Researcher: The target is a histidine kinase from Mycobacteriaceae, possibly a single domain of it.

Target sequence: MNTANGAVGADLIEGYLKSRQMRYFCGHHDNEFFFLVNAYHGRLHVHLQPCGSAVQITITAECYYPADHRSGVAALVQQWNDADSHAAATVFSSSDPRLVGVVAERRYRAGDGEFGPFVDQTVQSAIDLFGRLRATVASSDGTHLLDAG

Starting minibinder: SNKDKLNEVKDRLRPYLKDALKLTDEEIDEKFDEAIERSKPVDIDDNDELYTALFDILYDVFYDEVKNRAASEVIRIKVYRAIRETLIEVVN

Computed backbone of the complex, before any changes:
């Protein structure tokens, strides 16, 4: 039975979300789940999706960073990734050319322990990442962060 | 009505969908016309249940376009975020 083999991804994800009383949306085609986390520096958008026997975790912030700070953002992202963090970070181009974004990603696989704590840890890692990014951009020249959607 | 709500969502999302997915006005109109048609049997009084039902419709209607046209997985996820947030605002 698929459920008895551990990570039937959609059931595992929904069980996690319900156990934490999270408000979420489900996209039926890919069994993907969307929810929000309120962090001290702003809201994070969390996306969970089964990928075979794994679950992909993708986290973005509502804030974007000015494009003229791209090198500083990229340097922090590189240092973050080199520090063996629980979520890998990538800089991506926004549709607004004045802005760049950052995405945090991690993949849960068999052997990674309990799913709930794994997601919780990944979310906490992303909170730390986006907090550092906000602080670094704010301290460098006072440029106001923009929410480009 | 569901039609009124979905037309409001369309109007708010049009510039974003054109930018993020490179859809034409005609393509956006066609997708929302399909969503409106699928929404006709939806008769739900509870706002939380209503926007969940309407999100399911919009997710289904846009699924192939988002999968085929979004420049990256991050953009794909953000399109659904935008649909969700706009729908919440319109339903409430």
């Amino acid at each position: 039975m698929n459920t008895a083999n551990g990570a039937v991804g959609a059931d595992l994800i929904e069980g996690y979300l319900k156990s934490r009383q999270m408000r979420y949306f489900c996209g039926h085609h890919d069994n993907e789940f969307f929810f929000l986390v309120n962090a001290y520096h702003g809201r994070l958008h969390v996306h969970l999706q089964p990928c075979g026997s794994a679950v992909q975790i993708t986290i973005t912030a509502e804030c974007y960073y000015p494009a003229d700070h791209r090198s500083g953002v990229a340097a922090l992202v590189q240092q973050w990734n080199d520090a063996d963090s629980h979520a890998a970070a990538t800089v991506f181009s926004s549709s607004d050319p004045r802005l760049v974004g950052v995405v945090a990603e991690r993949r849960y696989r068999a052997g990674d322990g309990e799913f709930g704590p794994f997601v919780d840890q990944t979310v906490q890692s992303a909170i730390d990442l986006f907090g550092r990014l906000r602080a670094t951009v704010a301290s460098s020249d006072g440029t106001h962060l923009l929410d480009a959607g | 009505s569901n039609k009124d709500k979905l037309n409001e969502v369309k109007d708010r999302l049009r510039p974003y969908l054109k930018d993020a997915l490179k859809l034409t006005d005609e393509e956006i109109d066609e997708k929302f016309d399909e969503a409106i048609e699928r929404s006709k049997p939806v008769d739900i009084d509870d706002n939380d249940e209503l926007y969940t039902a309407l999100f399911d419709i919009l997710y289904d209607v846009f699924y192939d376009e988002v999968k085929n046209r979004a420049a990256s997985e991050v953009i794909r996820i953000k399109v659904y975020r935008a649909i969700r947030e706009t729908l919440i605002e319109v339903v409430n």

Modeller: All structures and effects of substitutions here are computed predictions, not measurements.

Researcher: What does D60T, in the binder's helix 3, do?

Modeller: Predicted affinity is about the same. The aspartate hydrogen-bonds to H29 in a target loop, while threonine simply rests against that histidine. The hydrogen bond therefore seems replaceable by contact from a small polar side chain. The starting design remains the reference, the best design so far.

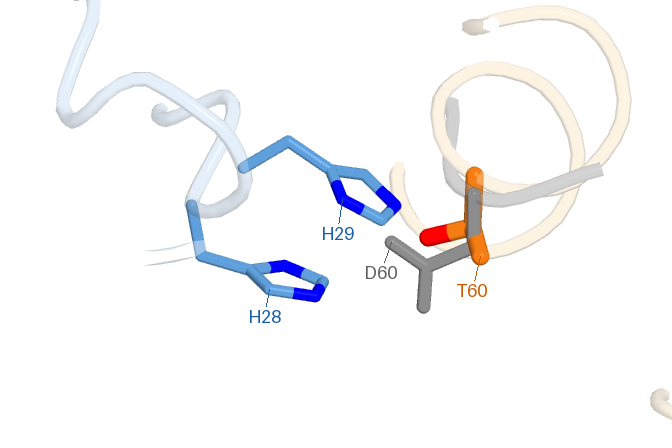
D60T beside target H28 and H29, with the old side chain in gray, the new one in orange and target residues in blue. The close-ups each come from a single predicted structure, whose polar contacts are dashed; a bond that most other predictions lack is treated as absent in the text.

Researcher: How about D19L, in helix 1?

Modeller: It gives a large predicted gain. The aspartate hydrogen-bonds to target S95, whereas leucine lies against both S95 and D96. Binder Y16 also picks up contact with A148 and G149 at the end of the target chain. Removing a negative charge near target D96 plausibly helps, as may leucine's nonpolar surface. This variant becomes the reference.

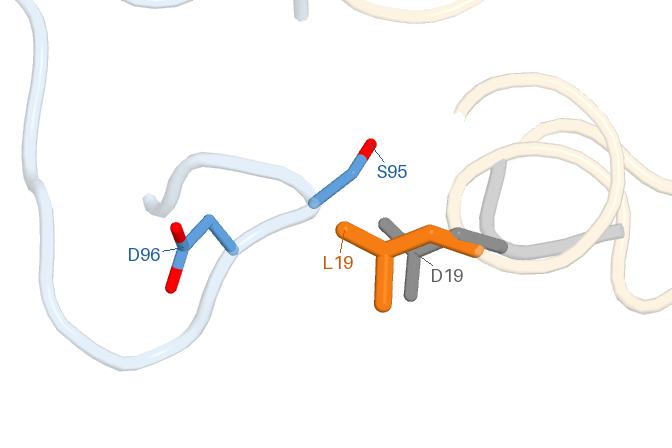
D19L with target S95 and D96.

Researcher: What happens with I75T, in helix 4?

Modeller: Predicted affinity decreases. Isoleucine sits against the ring of target F92, but threonine touches target G149 instead. Elsewhere, binder Y16 meets target D147, binder K78 forms a salt bridge to it, and binder R81 hydrogen-bonds to target T60. These additions apparently fail to repay the lost hydrophobic contact, and the reference keeps I75.

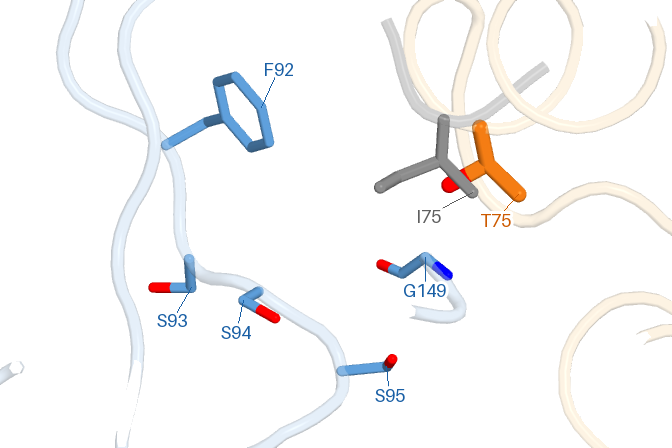
I75T with target F92, S93, S94, S95 and G149.

Researcher: And D60L, back in helix 3?

Modeller: The predicted loss is large. In the reference, the aspartate hydrogen-bonds to target H28 and H29. With leucine, the binding arrangement is too uncertain to describe, so no new contacts can explain the result. Since threonine is tolerated, this spot may need a small or polar side chain, but that is an inference. D60 stays.

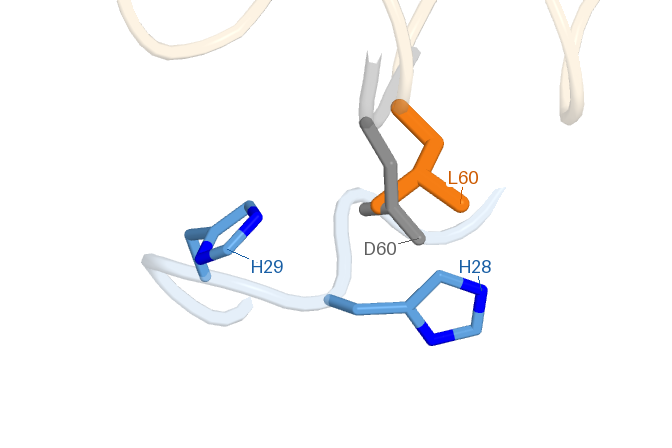
D60L with target H28 and H29.

Researcher: What does Y16W do in helix 1?

Modeller: It leaves predicted affinity essentially unchanged. Tyrosine leans on target A148 and G149, while tryptophan finds no consistent partner. Those contacts with the target's tail seem to be worth little, which also suggests they are not the main reason for the predicted gain from D19L. The reference keeps Y16.

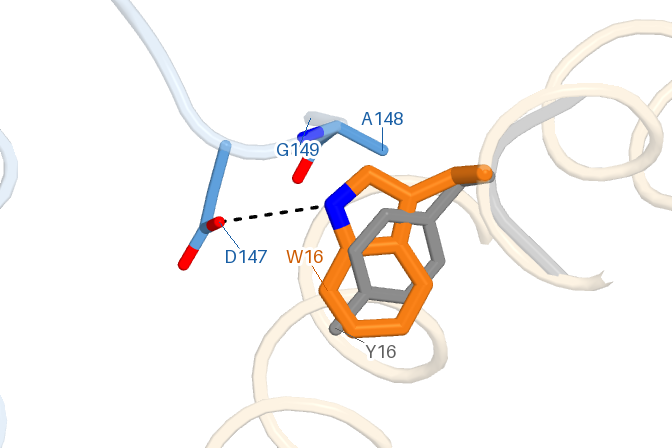
Y16W with target D147, A148 and G149.

Researcher: How does R81F, in helix 4, compare?

Modeller: Predicted affinity increases greatly. Arginine touches and hydrogen-bonds to target H45. Phenylalanine keeps contact with H45 and also reaches F34, F35, L36 and V46 on the target's strands. This largely hydrophobic patch probably suits an aromatic ring better than a charged group, which is costly to withdraw from water.

The surroundings adjust too. Binder K78 gains hydrogen bonds to target H45 and T60, giving up its bond to Y64 and its contact with F92. Binder I75 now touches target S94, and binder Y16 leaves target G149. The new reference carries D19L and R81F.

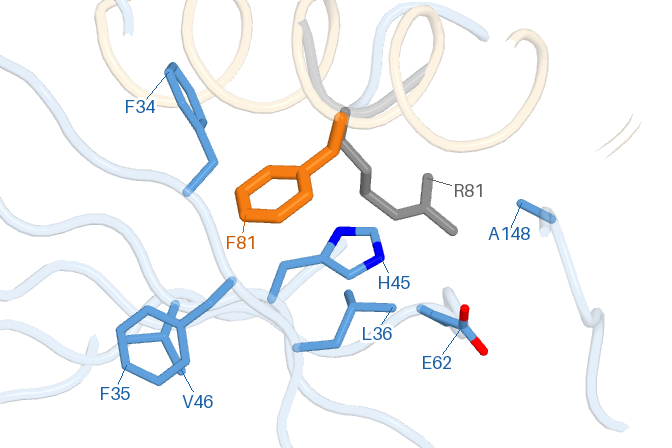
R81F with target residues including F34, F35, L36, H45 and V46.

Researcher: What about I88W, farther along helix 4?

Modeller: There is no appreciable change in predicted affinity. Isoleucine contacts target F25, whereas tryptophan lies against target R23. The larger ring trades one partner for another, apparently at equal value, so I88 stays.

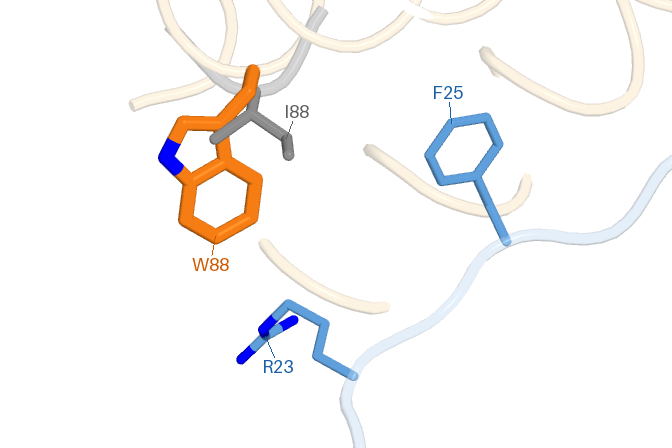
I88W with target R23 and F25.

Researcher: And V74I, in the same helix?

Modeller: Predicted affinity holds steady. Both side chains nestle against target F92 and V103, and the variant adds a contact between binder R84 and target L36. Valine seems to supply enough nonpolar surface already, and the reference keeps it.

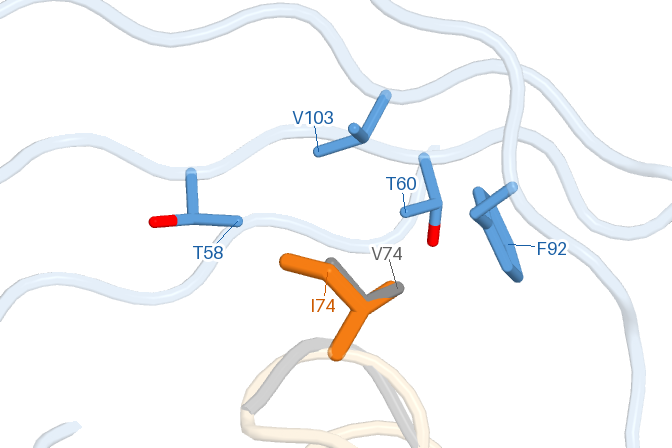
V74I with target T58, T60, F92 and V103.

Researcher: What comes of Y63Q, in helix 3?

Modeller: Neither a predicted gain nor a loss. Tyrosine lies along target H29 and D30 and hydrogen-bonds to D30. Glutamine touches H29 and bonds to it instead. Meanwhile, binder Y59 gains a hydrogen bond to target D30, and binder I77 reaches target F34. The loop appears to accept either polar arrangement. Y63 is retained.

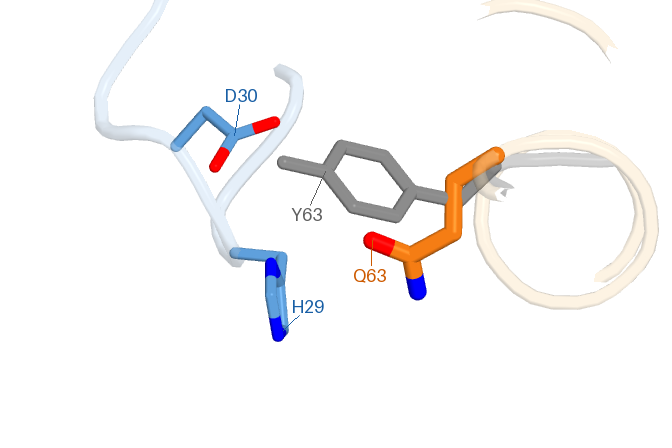
Y63Q with target H29 and D30.

Researcher: How does K78A, in helix 4, fare?

Modeller: It is about level with the reference in predicted affinity. Lysine hydrogen-bonds to target H45, T60 and the backbone of A61, and rests against T60 and Y64. Alanine makes no lasting target contact, though binder R84 gains one with target L36. Lysine's bonds may only just repay the cost of desolvating and immobilizing it, so a well-connected residue can still be dispensable. The substitution is not carried forward.

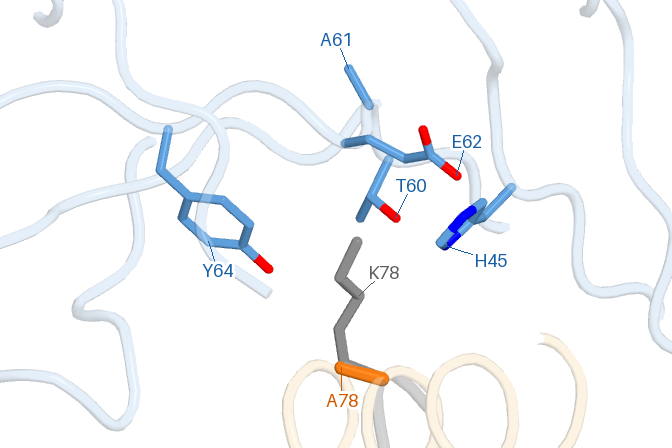
K78A with target H45, T60, A61, E62 and Y64.

Researcher: What is the effect of D48Q, in helix 3?

Modeller: Predicted affinity barely moves. Aspartate forms a salt bridge with target R23, and glutamine stays against that arginine without the charge pairing. The bridge seems to contribute little on balance, perhaps because water competes for both charges. The reference keeps D48.

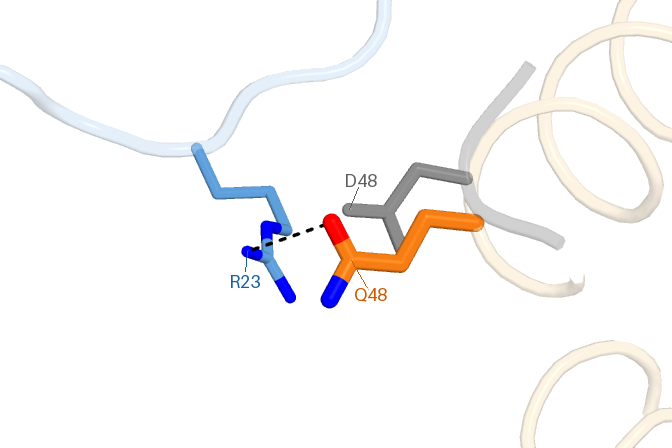
D48Q with target R23.

Researcher: And I77V, in helix 4?

Modeller: The prediction is much the same as for the reference. Isoleucine touches target H47 and T58, while the shorter valine touches F34 and H47. Either branched nonpolar side chain appears to fit this part of the strands, and I77 stays.

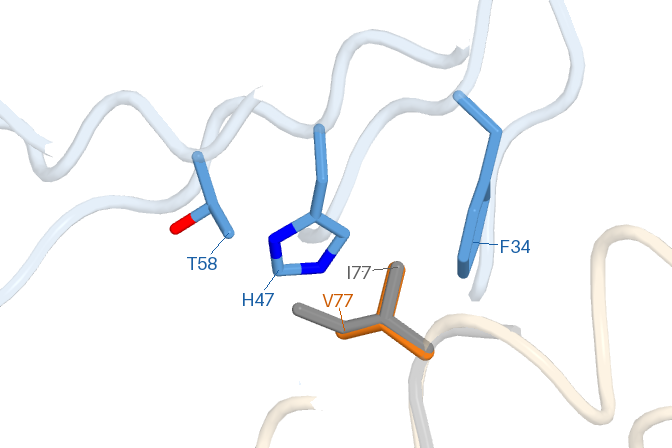
I77V with target F34, H47 and T58.

Researcher: What about R84I, also in helix 4?

Modeller: That brings a predicted gain. Arginine lies against target F25, and isoleucine contacts both F25 and F34. Binder F55 also reaches target F34 and binder E85 gains a hydrogen bond to target H45, although binder F81 loses touch with target F35. A compact hydrophobic side chain probably fits these aromatic rings better than a long charged one. R84I joins D19L and R81F in the reference.

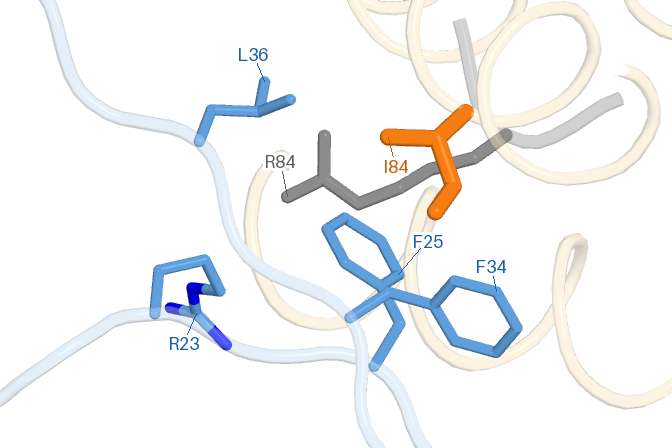
R84I with target R23, F25, F34 and L36.

Researcher: What does T52D do in helix 3?

Modeller: Predicted affinity is effectively unchanged. Threonine only grazes target R23, Y24 and F25. Aspartate makes a salt bridge to R23, and a backbone hydrogen bond appears between binder D48 and that same arginine. As with D48Q, charge pairing here seems to count for little. T52 remains.

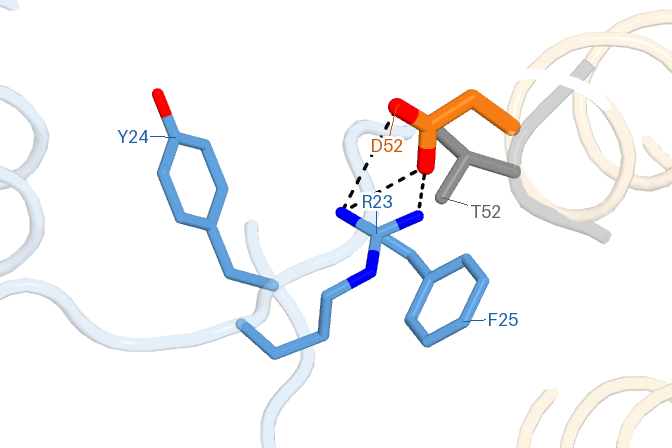
T52D with target R23, Y24 and F25.

Researcher: How does I75L, in helix 4, turn out?

Modeller: It makes no real difference to predicted affinity. Leucine preserves isoleucine's contacts with target F92 and S94. Alongside the predicted loss with threonine, this suggests that hydrophobic bulk matters more here than the exact branching. The reference keeps I75.

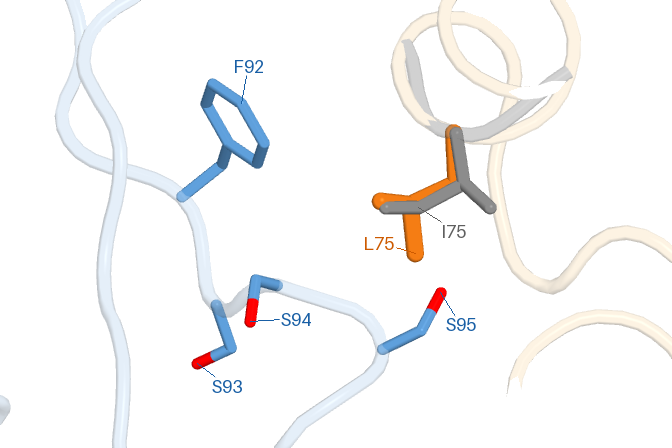
I75L with target F92, S93, S94 and S95.

Researcher: And K78L, in that helix?

Modeller: Predicted affinity stays about where it is. Lysine's hydrogen bonds to target H45, T60 and A61 disappear, along with its contact with Y64. Leucine settles against target T60 and F92, while binder I75 loses its own contact with F92. Nonpolar contact may thus be redistributed more than increased. K78 stays.

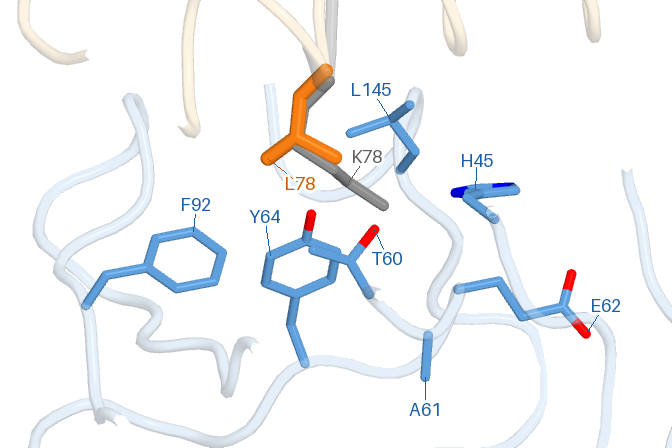
K78L with target residues including H45, T60, A61, Y64 and F92.

Researcher: Which design is best overall?

Modeller: The variant combining D19L, R81F and R84I. It shows a large predicted gain over the start, and its interface is modelled with confidence.

Its sequence is: SNKDKLNEVKDRLRPYLKLALKLTDEEIDEKFDEAIERSKPVDIDDNDELYTALFDILYDVFYDEVKNRAASEVIRIKVYFAIIETLIEVVN

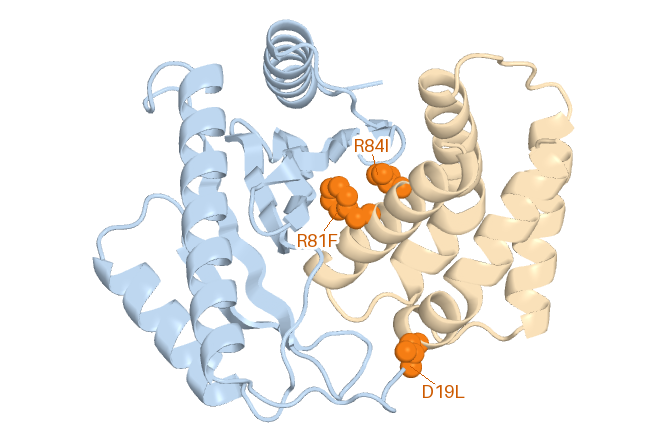
The whole final complex, with the target in pale blue, the binder in pale orange and the side chains changed by D19L, R81F and R84I as orange spheres.

Researcher: What does this target want from a binder?

Modeller: The predictions favor hydrophobic side chains over the target's strands. An aromatic ring at binder position 81 covers target F34, L36, H45 and V46, and isoleucine at 84 meets target F25 and F34. Binder Y51, F55 and Y80 add to that aromatic cluster, though no variant tests them. Binder positions 74 and 75, beside target F92, and 77, beside target H47, suit branched nonpolar residues, with some freedom of shape. At binder position 19, next to target D96, leucine is strongly favored over aspartate.

The target region from H28 to E32 has polar partners in binder Y59, D60, Y63 and R76. Position 60 accepts aspartate or threonine, and 63 accepts tyrosine or glutamine. Binder positions 16, 78 and 88 tolerate the substitutions tried, and adding or removing a salt bridge to target R23 hardly alters predicted affinity.

The predictions argue against leucine at binder position 60, threonine at 75, aspartate at 19, and arginine at 81 or 84, where the binder faces the target's hydrophobic patch.